# Shaping a nanobody against a DUF305 domain

The target is a DUF305 domain-containing protein from Pseudomonadota, possibly a single domain of it. The binder is a 126-residue nanobody.

Target sequence: MSDVNYMRAMIPHHSIAVLTSIQAHIRDPRVRELADDSIEAQVREIAQMKRLIAELEQNPPPQLHPTCLHGCALNQLNGLRSGT

Starting nanobody: QVQLQESGGGLVQAGGSLRLSCAASGSISSLYVDGWYRQAPGKEREFVAGILDDGSTHYADSVKGRFTISRDNAKNTVYLQMNSLKPEDTAVYYCAVIDLGRLLQAKSSLSAYVYWGQGTQVTVSS

Structure prediction before any mutation:
């Protein structure tokens, strides 16, 4: 569960960084590219952490050290989006 | 394909309160964040408050303790309750939605997946 708790703590920090960084007024196009790349990386990490939390909660480990000895995807339930 | 409509702005005396609303129409992915931003005359637009899809919130230091962001998912509406208003809060307030799921699916500019409202004026007189 510490793996899940770590990721649950990290998701808000990444999301806040995206919200605050999107309004950065950057004039140098090289710096603008770096900022956009950083934002995209953080968004990718948010999505990855959400998937891993879902997998670990649906495939509870036989002990406190969740290793993928027999495939962590056996009972995976991906976070599916709905636009409704 | 998200449209945002702000309302609730106006003229108010210092120390007063206003509640801004941002009604959303259209569809977004299940991975998104909502935010309020503001732009005072002669200044750059700045972050005010944000709410994540899990309900957690974050605020700029200048508004902490005075402003509260909330979301009503049944009405697809985000609110900004502004209390203890000061003249320096005078600005056009914009709501924004960032569709993070669509950003991940397409490698295009970030601005293509940030949706902005038209803005609502808040004026705080001293």
């Amino acid at each position: 569960m510490s793996d899940v708790n770590y990721m649950r703590a990290m998701i808000p920090h990444h999301s806040i960084a995206v919200l605050t960084s999107i309004q950065a007024h950057i004039r140098d196009p090289r710096v603008r590219e770096l900022a956009d790349d950083s934002i995209e990386a953080q968004v990718r990490e948010i999505a990855q952490m959400k998937r891993l939390i879902a997998e670990l909660e649906q495939n509870p480990p036989p002990q406190l050290h969740p290793t993928c000895l027999h495939g962590c995807a056996l009972n995976q339930l991906n976070g599916l989006r709905s636009g409704t | 394909q998200v449209q945002l409509q702000e309302s609730g702005g106006g003229l108010v005396q210092a120390g007063g309160s206003l509640r801004l609303s941002c009604a959303a129409s259209g569809s977004i992915s299940s991975l998104y964040v909502d935010g309020w931003y503001r732009q005072a005359p002669g200044k750059e637009r700045e972050f005010v408050a944000g709410i994540l899809d899990d309900g957690s919130t974050h605020y700029a230091d200048s508004v902490k303790g005075r402003f509260t962001i909330s979301r009503d998912n049944a009405k697809n509406t985000v609110y900004l309750q502004m209390n203890s208003l000061k003249p320096e809060d005078t600005a056009v307030y914009y709501c924004a939605v960032i569709d993070l799921g669509r950003l991940l699916q397409a490698k295009s500019s970030l601005s293509a997946y940030v949706y902005w409202g038209q803005g609502t004026q808040v004026t705080v007189s001293s």

The site is helical, with hydrophobic target residues such as I16, L19, I22, I39 and V43 among polar ones such as S15, Q23, D36, E40 and K50. Nanobody numbering is sequential along the chain. Every structure and binding outcome here is computed, and none is measured. Each candidate is compared with the parent sequence, the best design so far.

## Q to M at position 105

This CDR3 swap leaves predicted binding essentially unchanged. Neither side chain stays in contact with the target, and the parent sequence stands.

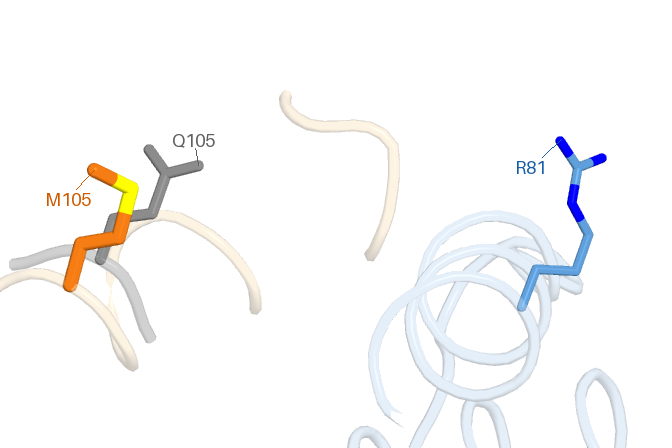
Q to M at position 105 with target R81; close-ups show the old side chain in gray, the new in orange and target residues in blue. Only one of the repeated predictions is pictured each time, with dashes for its possible hydrogen bonds; the discussion ignores those that don't recur across predictions.

## I to V at position 98, K to R at position 107

These CDR3 swaps bring no clear predicted change and are dropped. I98 rests on target L19 and I22, whereas the shorter valine only grazes V18 and I22. R107 turns a faint contact with target E40 into a salt bridge, so the effects may cancel.

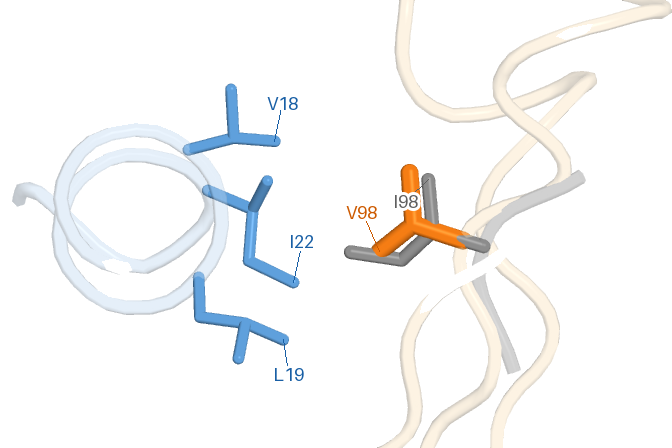
I to V at position 98, with target V18, L19 and I22.

## S to A at position 27, L to V at position 31

With both CDR1 swaps, expected binding is about level, and neither is kept. Position 27 stays off the target. V31 gives up leucine's packing on target A47 and K50, while binder L104 gains a backbone hydrogen bond to target R44.

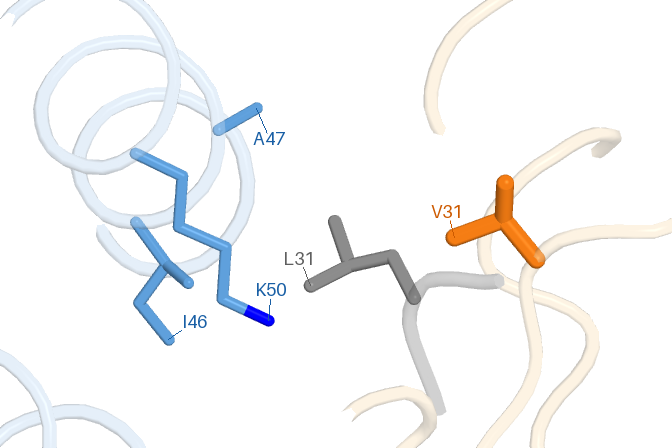
L to V at position 31, with target I46, A47 and K50.

## L to F at position 110

This CDR3 candidate is predicted to match the parent sequence, which stays. The ring keeps leucine's contacts with target I22 and I39 and reaches D36, so there seems to be room for bulk.

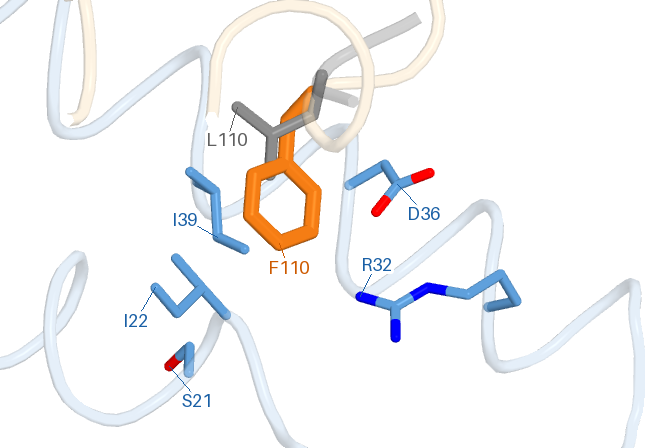
L to F at position 110, with target I22, D36 and I39.

## S to D at position 29, L to I at position 100

The pair makes little predicted difference and is set aside. Position 29, in CDR1, remains clear of the target. In CDR3, I100 adds target I46 to leucine's contact with V43, but binder L110 loses target I22.

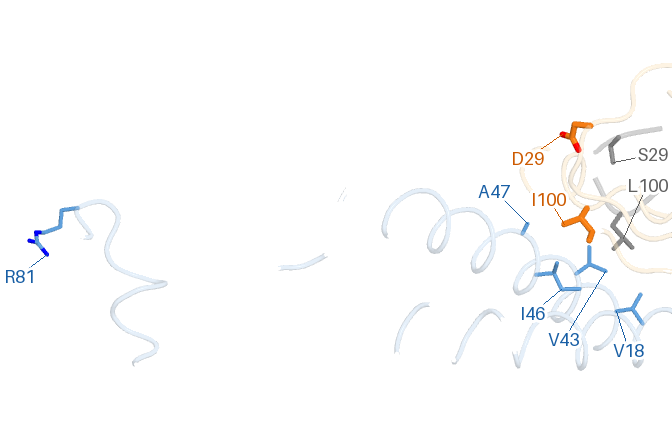
L to I at position 100 and S to D at position 29, with target V43, I46 and R81.

## H to F at position 58

This CDR2 swap gives a predicted gain and enters the parent sequence. Histidine packs only against target I16, while phenylalanine covers P12, S15, I16 and L19. Framework F47 also reaches target I16, although binder Y37 and L52 lose some packing. A nonpolar ring probably suits this largely hydrophobic patch better than a polar one.

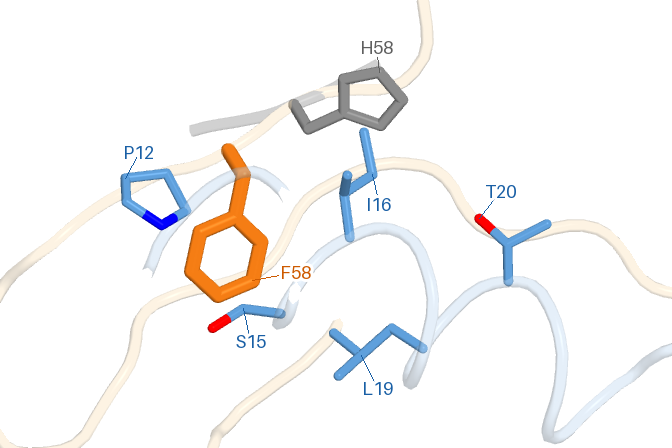
H to F at position 58, with target P12, S15, I16 and L19.

## L to D at position 104

This CDR3 swap causes a large predicted loss and is discarded. Leucine lies against target V43 and R44, but aspartate holds no lasting contact. Repulsion from nearby target E40 may contribute.

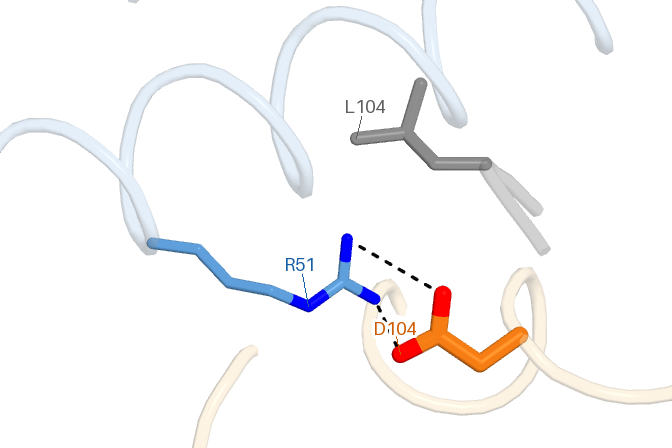
L to D at position 104, with target R51 and the old binder overlaid on the new pose.

## L to W at position 52, S to P at position 109

This candidate is a better predicted binder and becomes the parent sequence. In CDR2, leucine only brushes the target, whereas W52 packs against target S15, I46 and K50 and hydrogen-bonds to S15. Binder R45 gains a hydrogen bond to target Q23, while binder D53 loses its salt bridge to target K50.

CDR3 position 109 makes no lasting contact either way. Tryptophan's broad ring is the visible explanation, but proline could help by stiffening the loop.

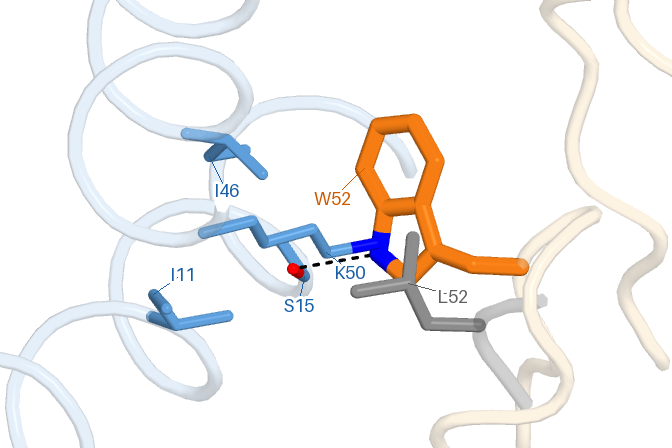
L to W at position 52, with target I11, S15, I46 and K50.

## W to M at position 52, L to E at position 104

The result is expected to be a much weaker binder and is dropped. M52 loses the hydrogen bond and merely skims tryptophan's patch. E104 leaves target E40, V43 and R44 for a salt bridge with R51, which does not rescue the pair.

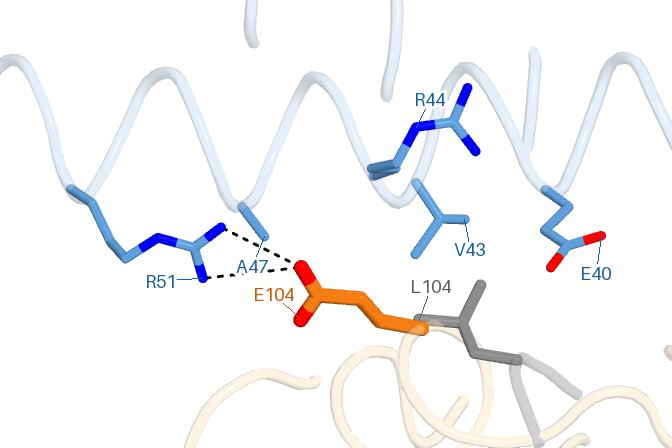
L to E at position 104, with target E40, V43, R44 and R51.

## V to L at position 33, L to E at position 110

Together these give a predicted loss, so the parent sequence holds. In CDR1, either residue at 33 packs against target L19. E110 abandons target I22, D36 and I39 and just grazes R32. An acid beside that aspartate and those isoleucines is the likelier cause.

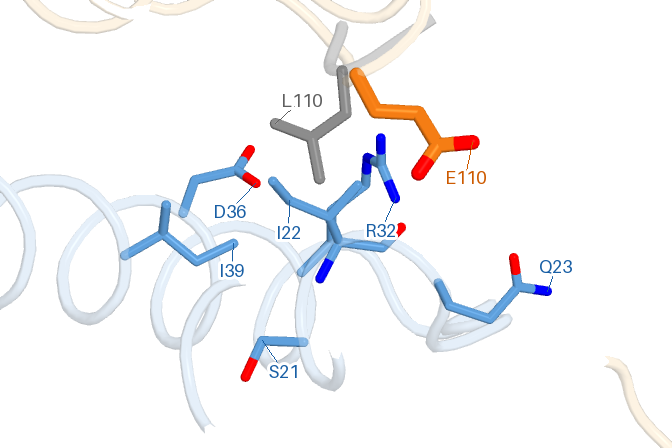
L to E at position 110, with target I22, R32, D36 and I39.

## L to F at positions 104 and 110

The double swap is expected to be a stronger binder, and both rings carry forward. F104 keeps target E40 and V43 but loses R44, and F110 keeps D36 and I39 but loses I22. The contacts do not explain the gain. F110 alone was neutral on an earlier background, but neither ring is isolated here.

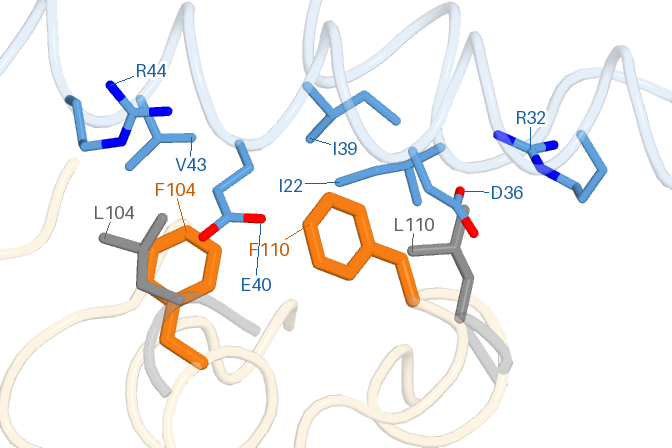
L to F at positions 104 and 110, with target D36, I39, E40 and V43.

## W to D at position 52, F to H at position 104

This is a far poorer predicted binder and is not kept. D52 trades tryptophan's hold on target S15 and I46 for a salt bridge with K50. H104 shifts from target E40 and V43 to R44, and binder R45 and S56 lose their hydrogen bonds to the target.

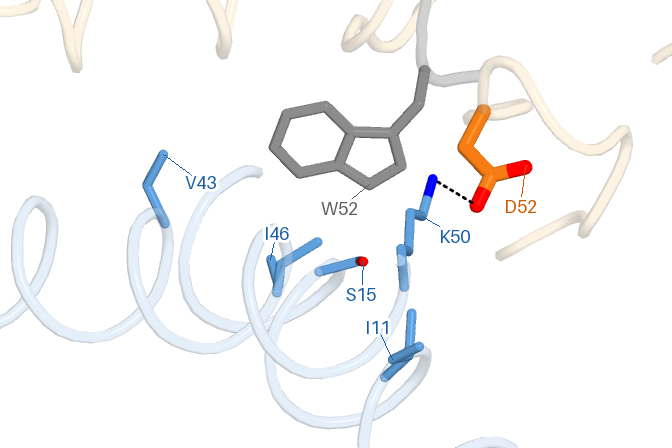
W to D at position 52, with target S15, I46 and K50.

## G to I at position 50, F to N at position 110

The predicted loss is large, and both swaps are dropped. No reliable binding pose emerges, so explanations are tentative. In CDR2, G50 lies just against target L19, where isoleucine may not fit. Asparagine would replace the ring on target D36 and I39 with a small polar group.

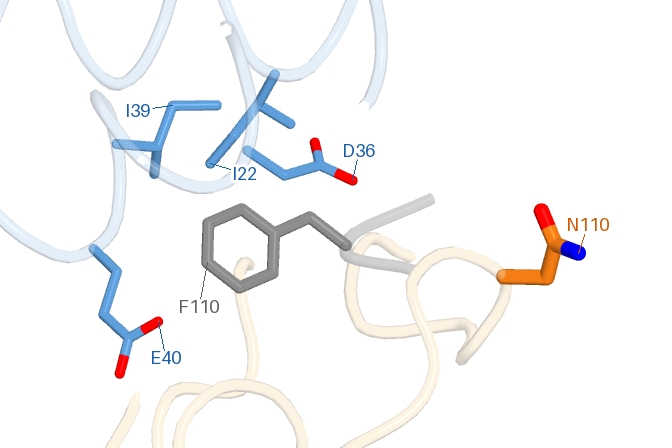
F to N at position 110, with target D36 and I39 and the variant overlaid on the earlier pose.

## W to L at position 52, F to L at position 110

Restoring both leucines yields a much poorer predicted binder, and the parent sequence stays. The model cannot place it confidently. Both rings' contacts, with target S15 and I46 and with D36 and I39, are at stake. Yet earlier designs dock with both leucines, so the surrounding sequence probably matters.

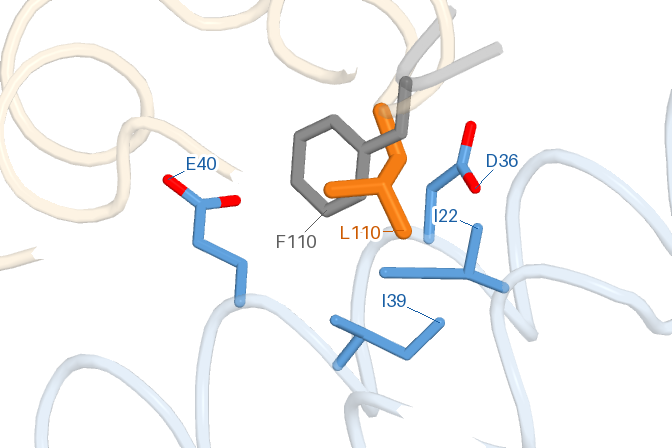
F to L at position 110, with target I22, D36, I39 and E40.

## F to P at position 104

Predicted binding holds roughly steady, and the swap is not adopted. Proline loses target V43 and only brushes E40, while binder F110 regains target I22 and makes a backbone hydrogen bond to D36. Packing at 104 appears dispensable if the loop engages elsewhere.

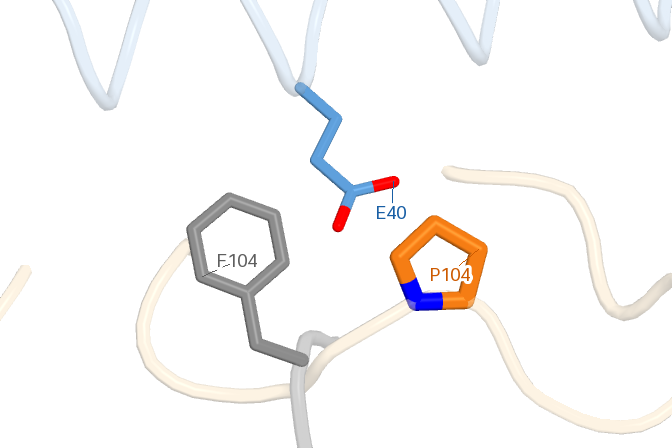
F to P at position 104, with target E40 and the old binder overlaid on the new pose.

## F to L at position 58, P to I at position 109

These swaps bring a steep predicted loss and are discarded. Without a trustworthy pose, the cause is uncertain. Leucine may cover target P12, S15, I16 and L19 less well than the ring, and replacing proline, which just grazes target D36, may loosen CDR3.

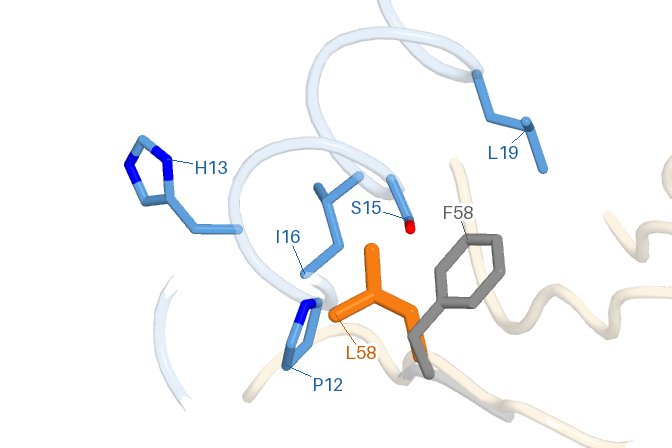
F to L at position 58, with target P12, S15, I16 and L19 and the variant overlaid on the earlier pose.

## F to H at position 104

Alone, this swap gives a predicted gain and is kept. Histidine loses target V43 and scarcely meets E40, but binder S108 now hydrogen-bonds to target D36, and binder P109 rests on target R32. The benefit probably comes from reseating the loop. It also implicates D52 in the earlier loss that involved H104.

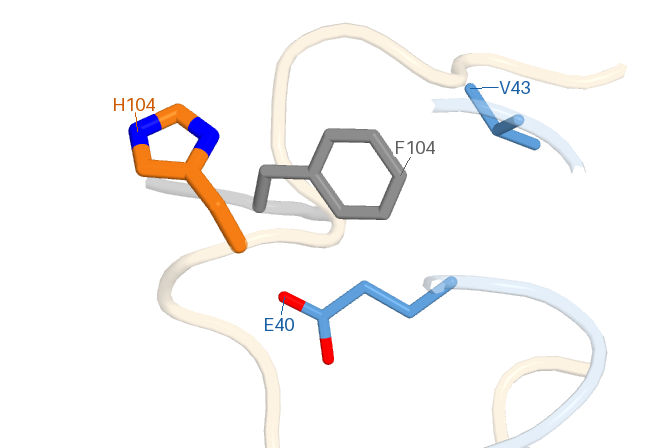
F to H at position 104, with target E40 and V43.

## The resulting design

This candidate is the best overall, a far better predicted binder than the start, with a confidently modelled interface. Its new residues are W52, F58, H104, P109 and F110.

Final nanobody: QVQLQESGGGLVQAGGSLRLSCAASGSISSLYVDGWYRQAPGKEREFVAGIWDDGSTFYADSVKGRFTISRDNAKNTVYLQMNSLKPEDTAVYYCAVIDLGRLHQAKSPFSAYVYWGQGTQVTVSS

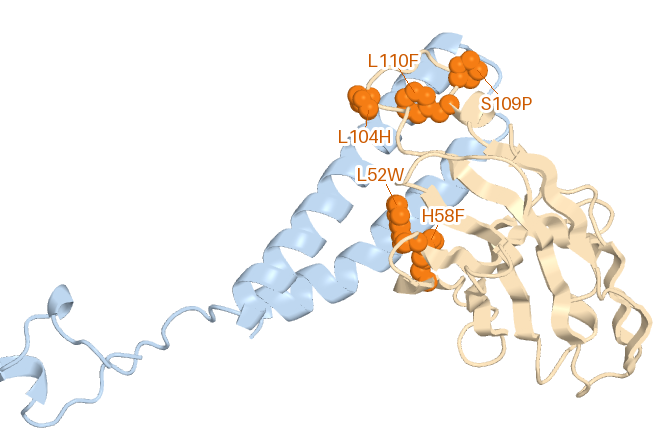
The final complex, with the target pale blue, the binder pale orange and side chains that differ from the start as orange spheres.

## What this target wants

The predictions favor aromatic side chains on the helices: binder F58 over target P12, S15, I16 and L19, binder W52 against target S15 and I46, and binder F110 across target I22, D36, I39 and E40. Only F58 shows a gain in isolation.

Around these, binder V33, Y37, F47, I98, L100 and V114 supply hydrophobic packing on target L19, I22 and V43. Polar partners complete the interface: binder R45 for target Q23, binder D54 and S56 for target K50, and binder S108 for target D36. At binder position 104, histidine does best despite little direct contact.

The predictions disfavor aspartate at 104 and, with the caveat that they come from paired swaps, glutamate there, acidic or small polar residues at 110, a bulky residue at 50, and removing the rings at 52 or 58. No candidate that trades packing for a salt bridge comes out ahead.